Q: The target is an XRE family transcriptional regulator from Chryseobacterium.

Target sequence: MAYEKKKTQREIDAENIPDEFGVLKRFYLGVFYVIAVERMHGFRTFCEKHGLDTGNLSRIIKTPTMKFNPQYLSILVVHYGFSAHWLLTGEGPMIVNTEETPEE

Starting nanobody, numbered sequentially: QVQLQESGGGLVQAGGSLRLSCAASGSVSNIGRMGWYRQAPGKLRELVAAIMSSGRTNYADSVKGRFTISRDNAKNTVYLQMNSLKAEDTAVYYCNAVIVIRGEIYDYWGQGTQVTVSS

Structure prediction before any mutation:
Amino acid sequence: MAYEKKKTQREIDAENIPDEFGVLKRFYLGVFYVIAVERMHGFRTFCEKHGLDTGNLSRIIKTPTMKFNPQYLSILVVHYGFSAHWLLTGEGPMIVNTEETPEE
Amino acid sequence: QVQLQESGGGLVQAGGSLRLSCAASGSVSNIGRMGWYRQAPGKLRELVAAIMSSGRTNYADSVKGRFTISRDNAKNTVYLQMNSLKAEDTAVYYCNAVIVIRGEIYDYWGQGTQVTVSS
């Protein structure tokens, strides 16, 4: 039996980011995923935890042509185990399994 | 479609142990959080334990030191080892998982399994 959490307006707006801004769209999917997984109270909680400007990131959702600092992607990669490849291209798994044995 | 199937519940004497299992099946990928909640009659559902894909765990204070959560990512299965059980642990235990399917975030719940601890 499945239950779907009711989406906030910010989540709905992020899903409507045009596909030509795929990297940005995947960034917000990743942020909302972390909020759900970590049971954070909301978007402001995530932003405050990582020293991000809540207002700026909210405005970018509505106006995806605004300047977006690509360093923000590293928050998801470094702190939450996201695949940089998936964030940049949408291909492959979203989360990296660190049990894989590196060659070299 | 995703299904969560709990098992391992039952009747046990106080001081005893049980191990709960919950397997996720269907179109599962990117299970970021799995965990156990419980609800006793007349009470609100409460967190028991959760485990992230990173391995990080979170426990209710009432179960720390007695319960251990673990997961097998290859099997999409979460386990709850419950030791030193008390009458207060009597409840329906629900499996929970946060899953991404086709760019959507879902919060799935199992049907629940009864745990009864007799004095």

A: Every structure and binding effect described here is predicted by computation, not measured.

Q: What does the substitution S54D do in the binder's CDR2?

A: It is expected to help. Neither serine nor aspartate keeps a steady contact with the target, so the benefit has no direct explanation. Elsewhere, binder D107 gains a backbone-to-backbone hydrogen bond with target K5, and binder Y108 settles against target E4. This mutant becomes the current lead.

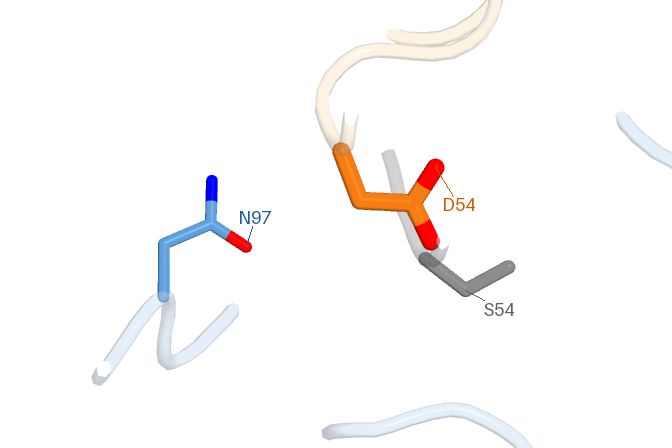
S54D near target N97, with the old side chain gray, the new one orange and target residues blue. In every panel, a dashed line is a polar contact in that particular model; the text goes by what most predictions agree on, which may be fewer bonds.

Q: And R33P, in CDR1?

A: That mutant is expected to be a much weaker binder. The arginine lies against target V37 and R39, despite sharing the latter's charge. With proline, no reliable binding arrangement emerges. Proline lacks arginine's reach and constrains the backbone, and either could be responsible.

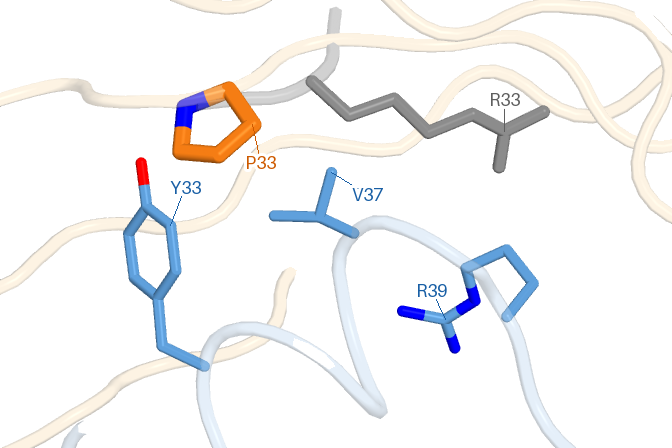
R33P with target Y33, V37 and R39.

Q: How does D107E fare in CDR3?

A: It is inferior by the score. Binder D107 forms a salt bridge with target R39 while its backbone pairs with target K5. Glutamate keeps the charge but adds a carbon, and the complex becomes uncertain. The spacing probably matters as well as the charge.

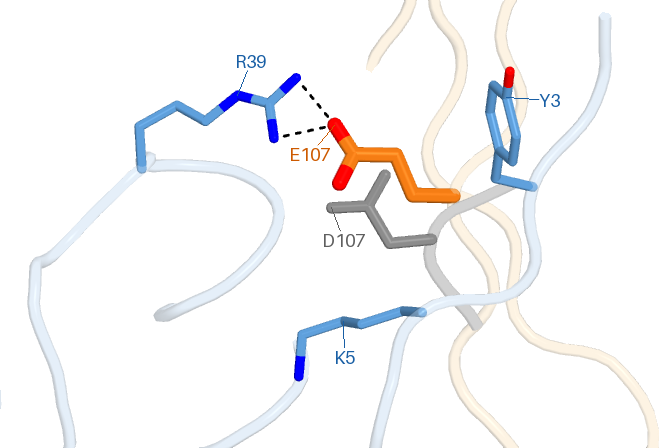
D107E beside target Y3, K5 and R39.

Q: What about D107W?

A: It is expected to hurt badly. Tryptophan is bulky and cannot form the salt bridge to target R39, and the binder has no dependable placement. Both substitutions suggest that this site suits a short, acidic side chain.

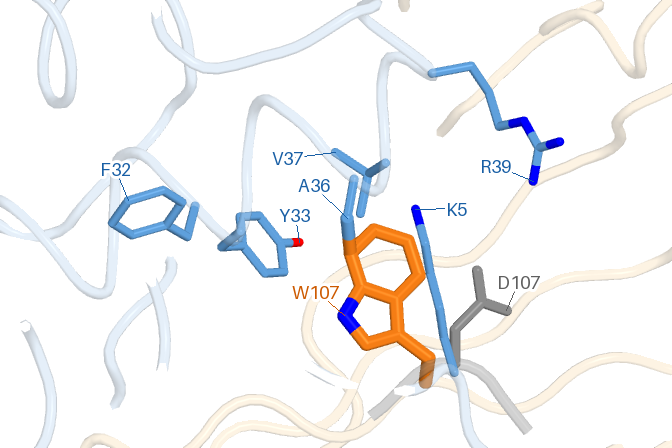
D107W among target K5, F32, Y33, A36, V37 and R39.

Q: What happens with N96Y, at the base of CDR3?

A: The mutant is far inferior by the score. Binder N96 also engages target R39, through a hydrogen bond. With tyrosine the binding mode is unresolved, perhaps because its ring crowds a space that fits the small amide.

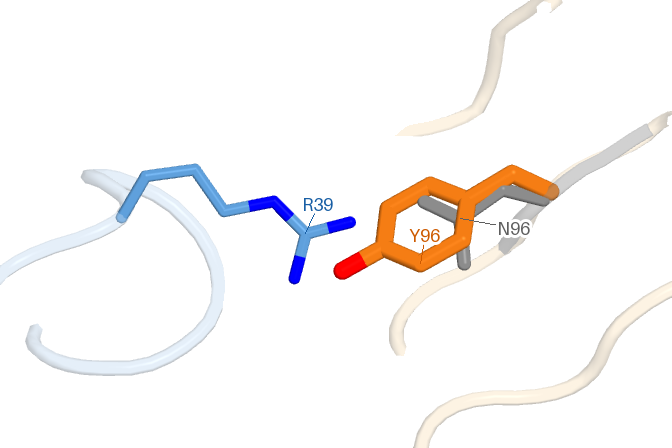
N96Y, laid onto the earlier design's pose, with target R39.

Q: What is the effect of E104H in CDR3?

A: A stronger binder is expected. The glutamate makes a salt bridge with target K7 but also presses against target E15, another negative charge. Histidine gives up the bridge, stays against E15 and hydrogen-bonds to it. Relief of that repulsion plausibly outweighs the loss. The current lead is now S54D+E104H.

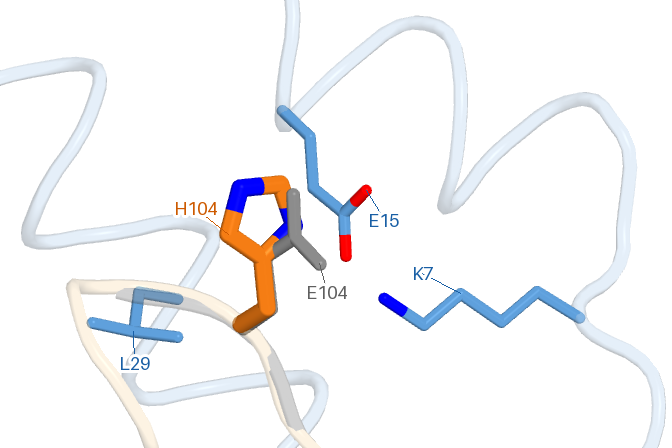
E104H with target K7, E15 and L29.

Q: And next door, I105T?

A: It is expected to help greatly. The isoleucine rests on target L29, F32 and Y33. The smaller, more polar threonine keeps only Y33 of these and gains a backbone hydrogen bond to target K7. Binder V100 now meets target M94, and binder Y106 meets target K7. The loop may seat better around a smaller residue, even at the cost of hydrophobic contact. I105T joins the current lead.

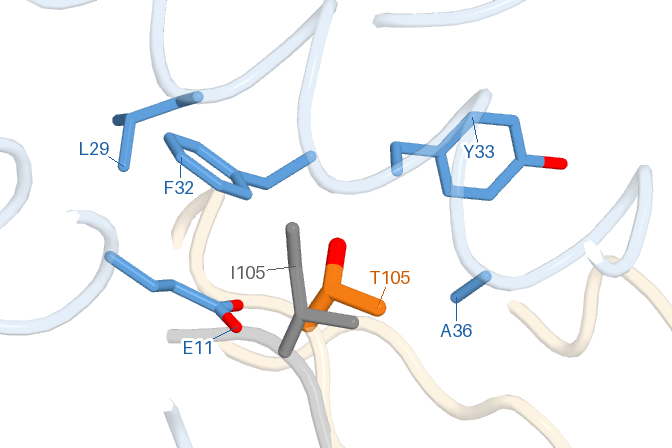
I105T near target E11, L29, F32, Y33 and A36.

Q: What comes of G103W, in the same loop?

A: The result is expected to be a weaker binder. The glycine only grazes target L29, W86 and M94. Tryptophan spreads over target A14, E15, K25, Y28 and L29, but the binder shifts. Although binder H104 and T105 find new hydrogen bonds, binder V98 leaves target A36 and V37, and binder V100 leaves target M94. The new contacts apparently do not repay those losses.

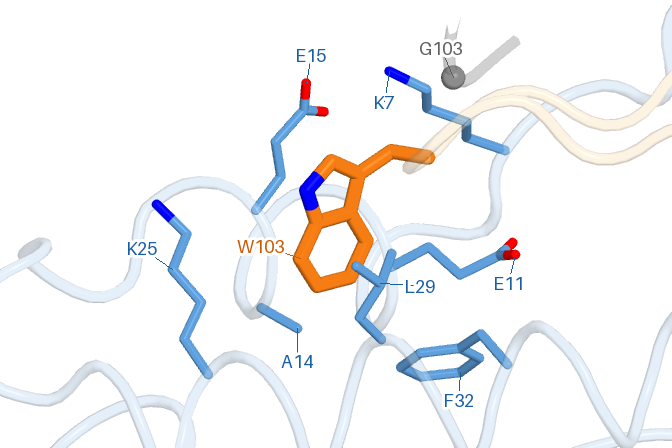
G103W, with the old binder laid onto the new pose, near target E15, K25 and L29.

Q: How about R56H in CDR2?

A: By the score, it is far inferior. Binder R56 forms a salt bridge with target E38. Histidine is shorter and mostly neutral, so it probably cannot maintain that link, and no trustworthy arrangement is found.

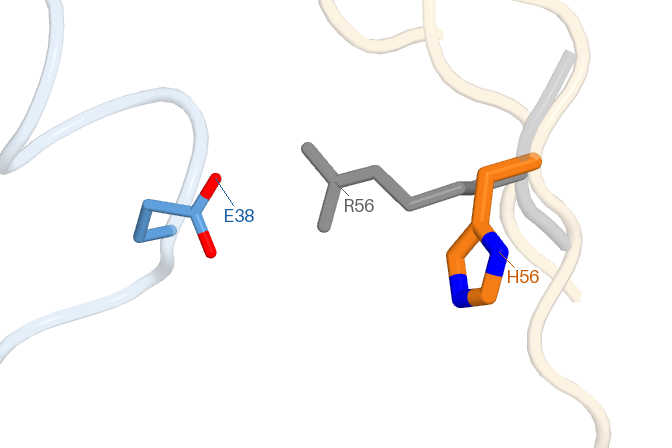
R56H, laid onto the earlier design's pose, with target E38.

Q: What does D54Y do?

A: It is expected to hurt. Where aspartate has no lasting partner, tyrosine lies against target Y33, V37, E38, Y80 and I95 and hydrogen-bonds to E38. But the binder moves, its V98 and V100 lose their contacts with target A36, V37 and M94, and its R56 approaches the like-charged target K49. The displacement seems to cost more than the ring provides.

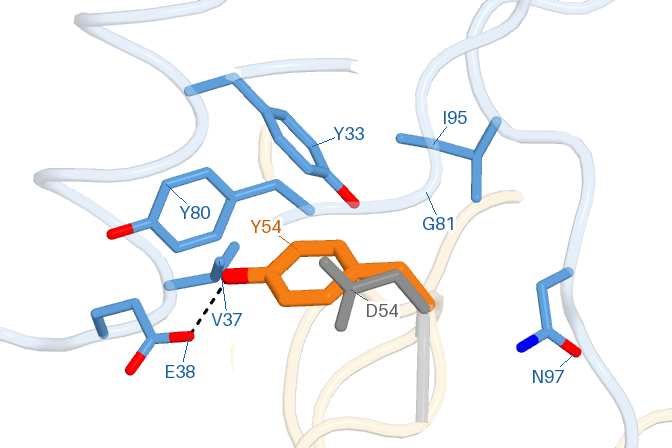
D54Y, with the old binder laid onto the new pose, near target Y33, V37, E38, Y80 and I95.

Q: And D54S, which restores the starting residue?

A: This mutant is inferior to the current lead by the score. Serine gains a backbone hydrogen bond to target T98, and the binder again shifts. Its V98 loses target A36, V100 loses M94, and H104 trades E15 for E4 and K7. Since even a small replacement moves the binder, aspartate may indirectly favor the current lead's orientation.

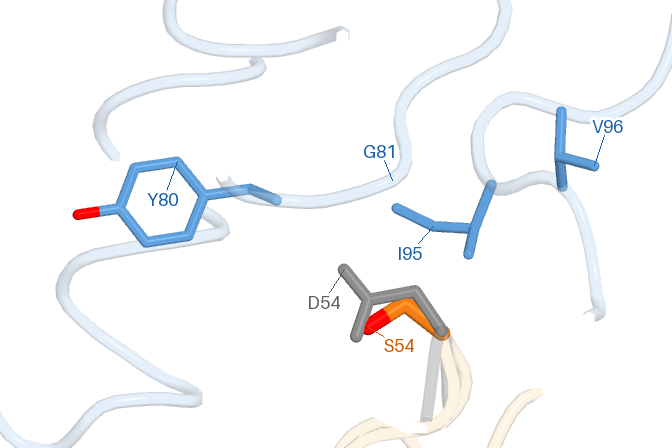
D54S, with the old binder laid onto the new pose, near target Y80, G81, I95 and V96.

Q: How does the neighboring S53F turn out?

A: A much weaker binder is expected. Binder S53 just brushes target Y33, and with phenylalanine the docking becomes uncertain. There may be too little room for a ring, though the contacts cannot establish that.

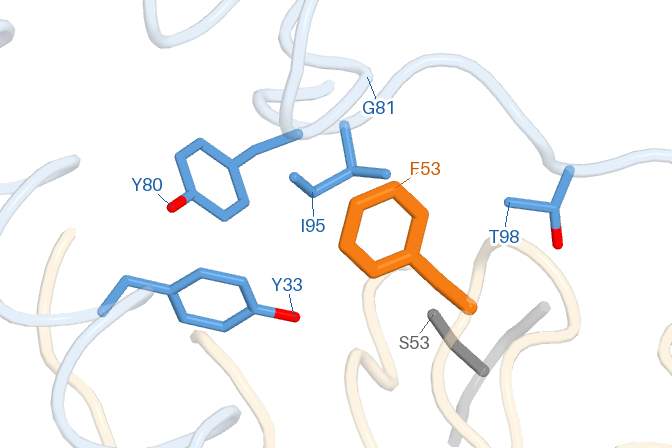
S53F among target Y33, Y80, G81, I95 and T98.

Q: Back in CDR3, what about H104W?

A: It is expected to hurt considerably. In the current lead, the histidine rests against target E15. Tryptophan keeps that contact and adds target A14 and L29, so the contacts alone do not explain the decline. The larger ring may fit less comfortably.

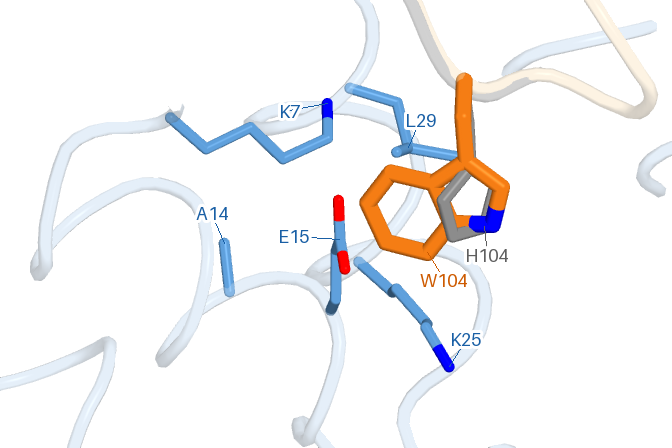
H104W with target K7, A14, E15, K25 and L29.

Q: And H104R?

A: That mutant is far inferior by the score. Arginine could in principle pair with target E15, but the binder finds no convincing position. Target K7 is also nearby, so this mixed-charge site may prefer a compact, largely neutral residue to either charge or a large ring.

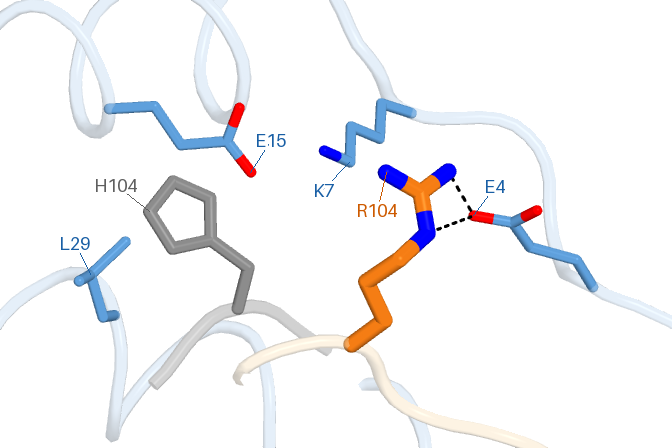
H104R with target E4, K7, E15 and L29.

Q: What does G103V give?

A: It is expected to be a weaker binder. Valine turns the glycine's glancing touch on target L29 and W86 into real packing, which does not account for the outcome. As tryptophan also does worse, the loop may need glycine's small size or backbone freedom.

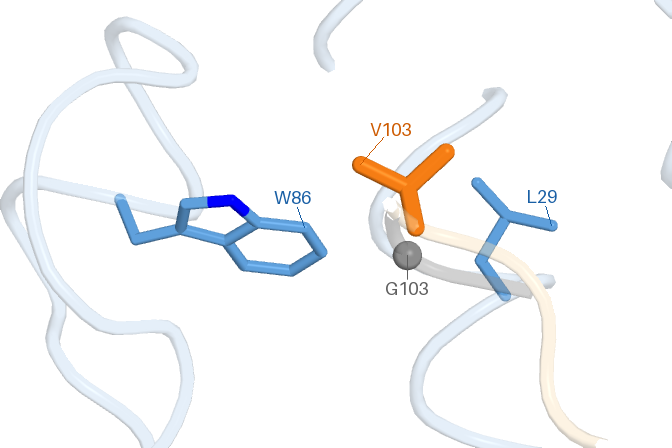
G103V against target L29 and W86.

Q: What happens with T105R?

A: It is expected to hurt severely. The threonine sits against target Y33 and bonds through the backbone to target K7, whereas arginine leaves the complex poorly defined. A long, charged chain probably suits this largely hydrophobic spot badly, consistent with threonine also outperforming the larger isoleucine.

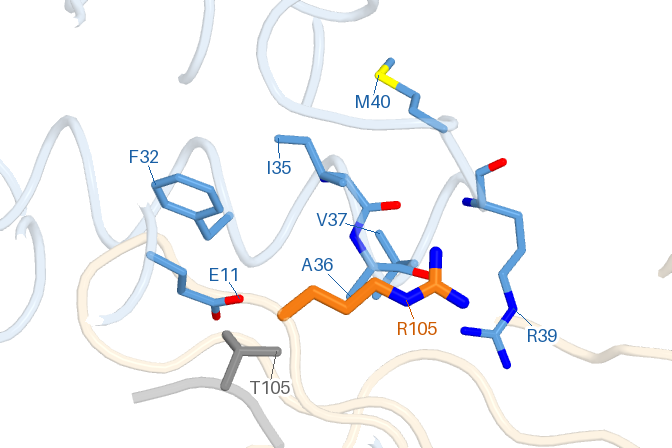
T105R, laid onto the earlier design's pose, near target F32, A36, V37 and R39.

Q: Which design is best overall?

A: S54D+E104H+I105T, which is far superior to the starting nanobody by the score and has a confidently predicted interface.

Final sequence: QVQLQESGGGLVQAGGSLRLSCAASGSVSNIGRMGWYRQAPGKLRELVAAIMSDGRTNYADSVKGRFTISRDNAKNTVYLQMNSLKAEDTAVYYCNAVIVIRGHTYDYWGQGTQVTVSS

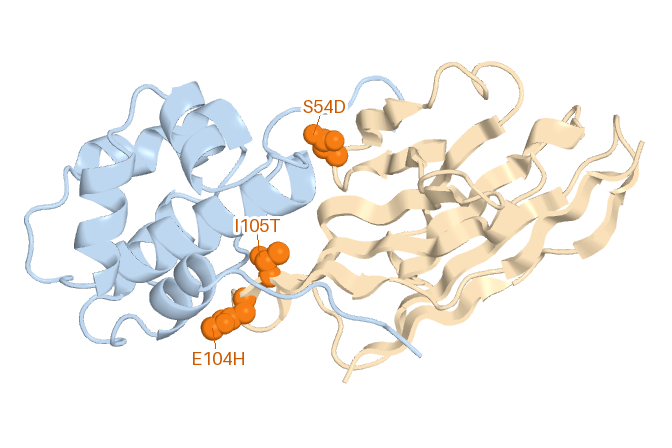
The whole final complex, with the target pale blue, the binder pale orange and the side chains that differ from the start as orange spheres.

Q: What does this target want from a binder?

A: The predictions favor precise polar partners for its charged residues. Target R39 takes a salt bridge from the short acid D107 and hydrogen bonds from binder N96 and Y37. Target E38 pairs with the long, basic R56, and binder R33 reaches target V37.

Beside these, binder V98 and V100 supply modest hydrophobic side chains for target Y33, A36, V37 and M94. Binder Y106 through W109 run along the target's N-terminal segment, combining aromatic packing with backbone hydrogen bonds to target Y3 and K5. These valines and aromatics are never substituted, so their roles are inferred from contacts.

Among the residues tried, the predictions prefer glycine at binder position 103, histidine at 104 against target E15, a small threonine at 105 against target Y33, and aspartate at 54 despite its lack of a steady partner. They disfavor disturbing the partners of target E38 and R39, placing arginine at binder 104 or 105, and adding large rings at 53, 54, 103 or 104. Extra contact is not enough here, especially when it pulls the binder's two valines off the target.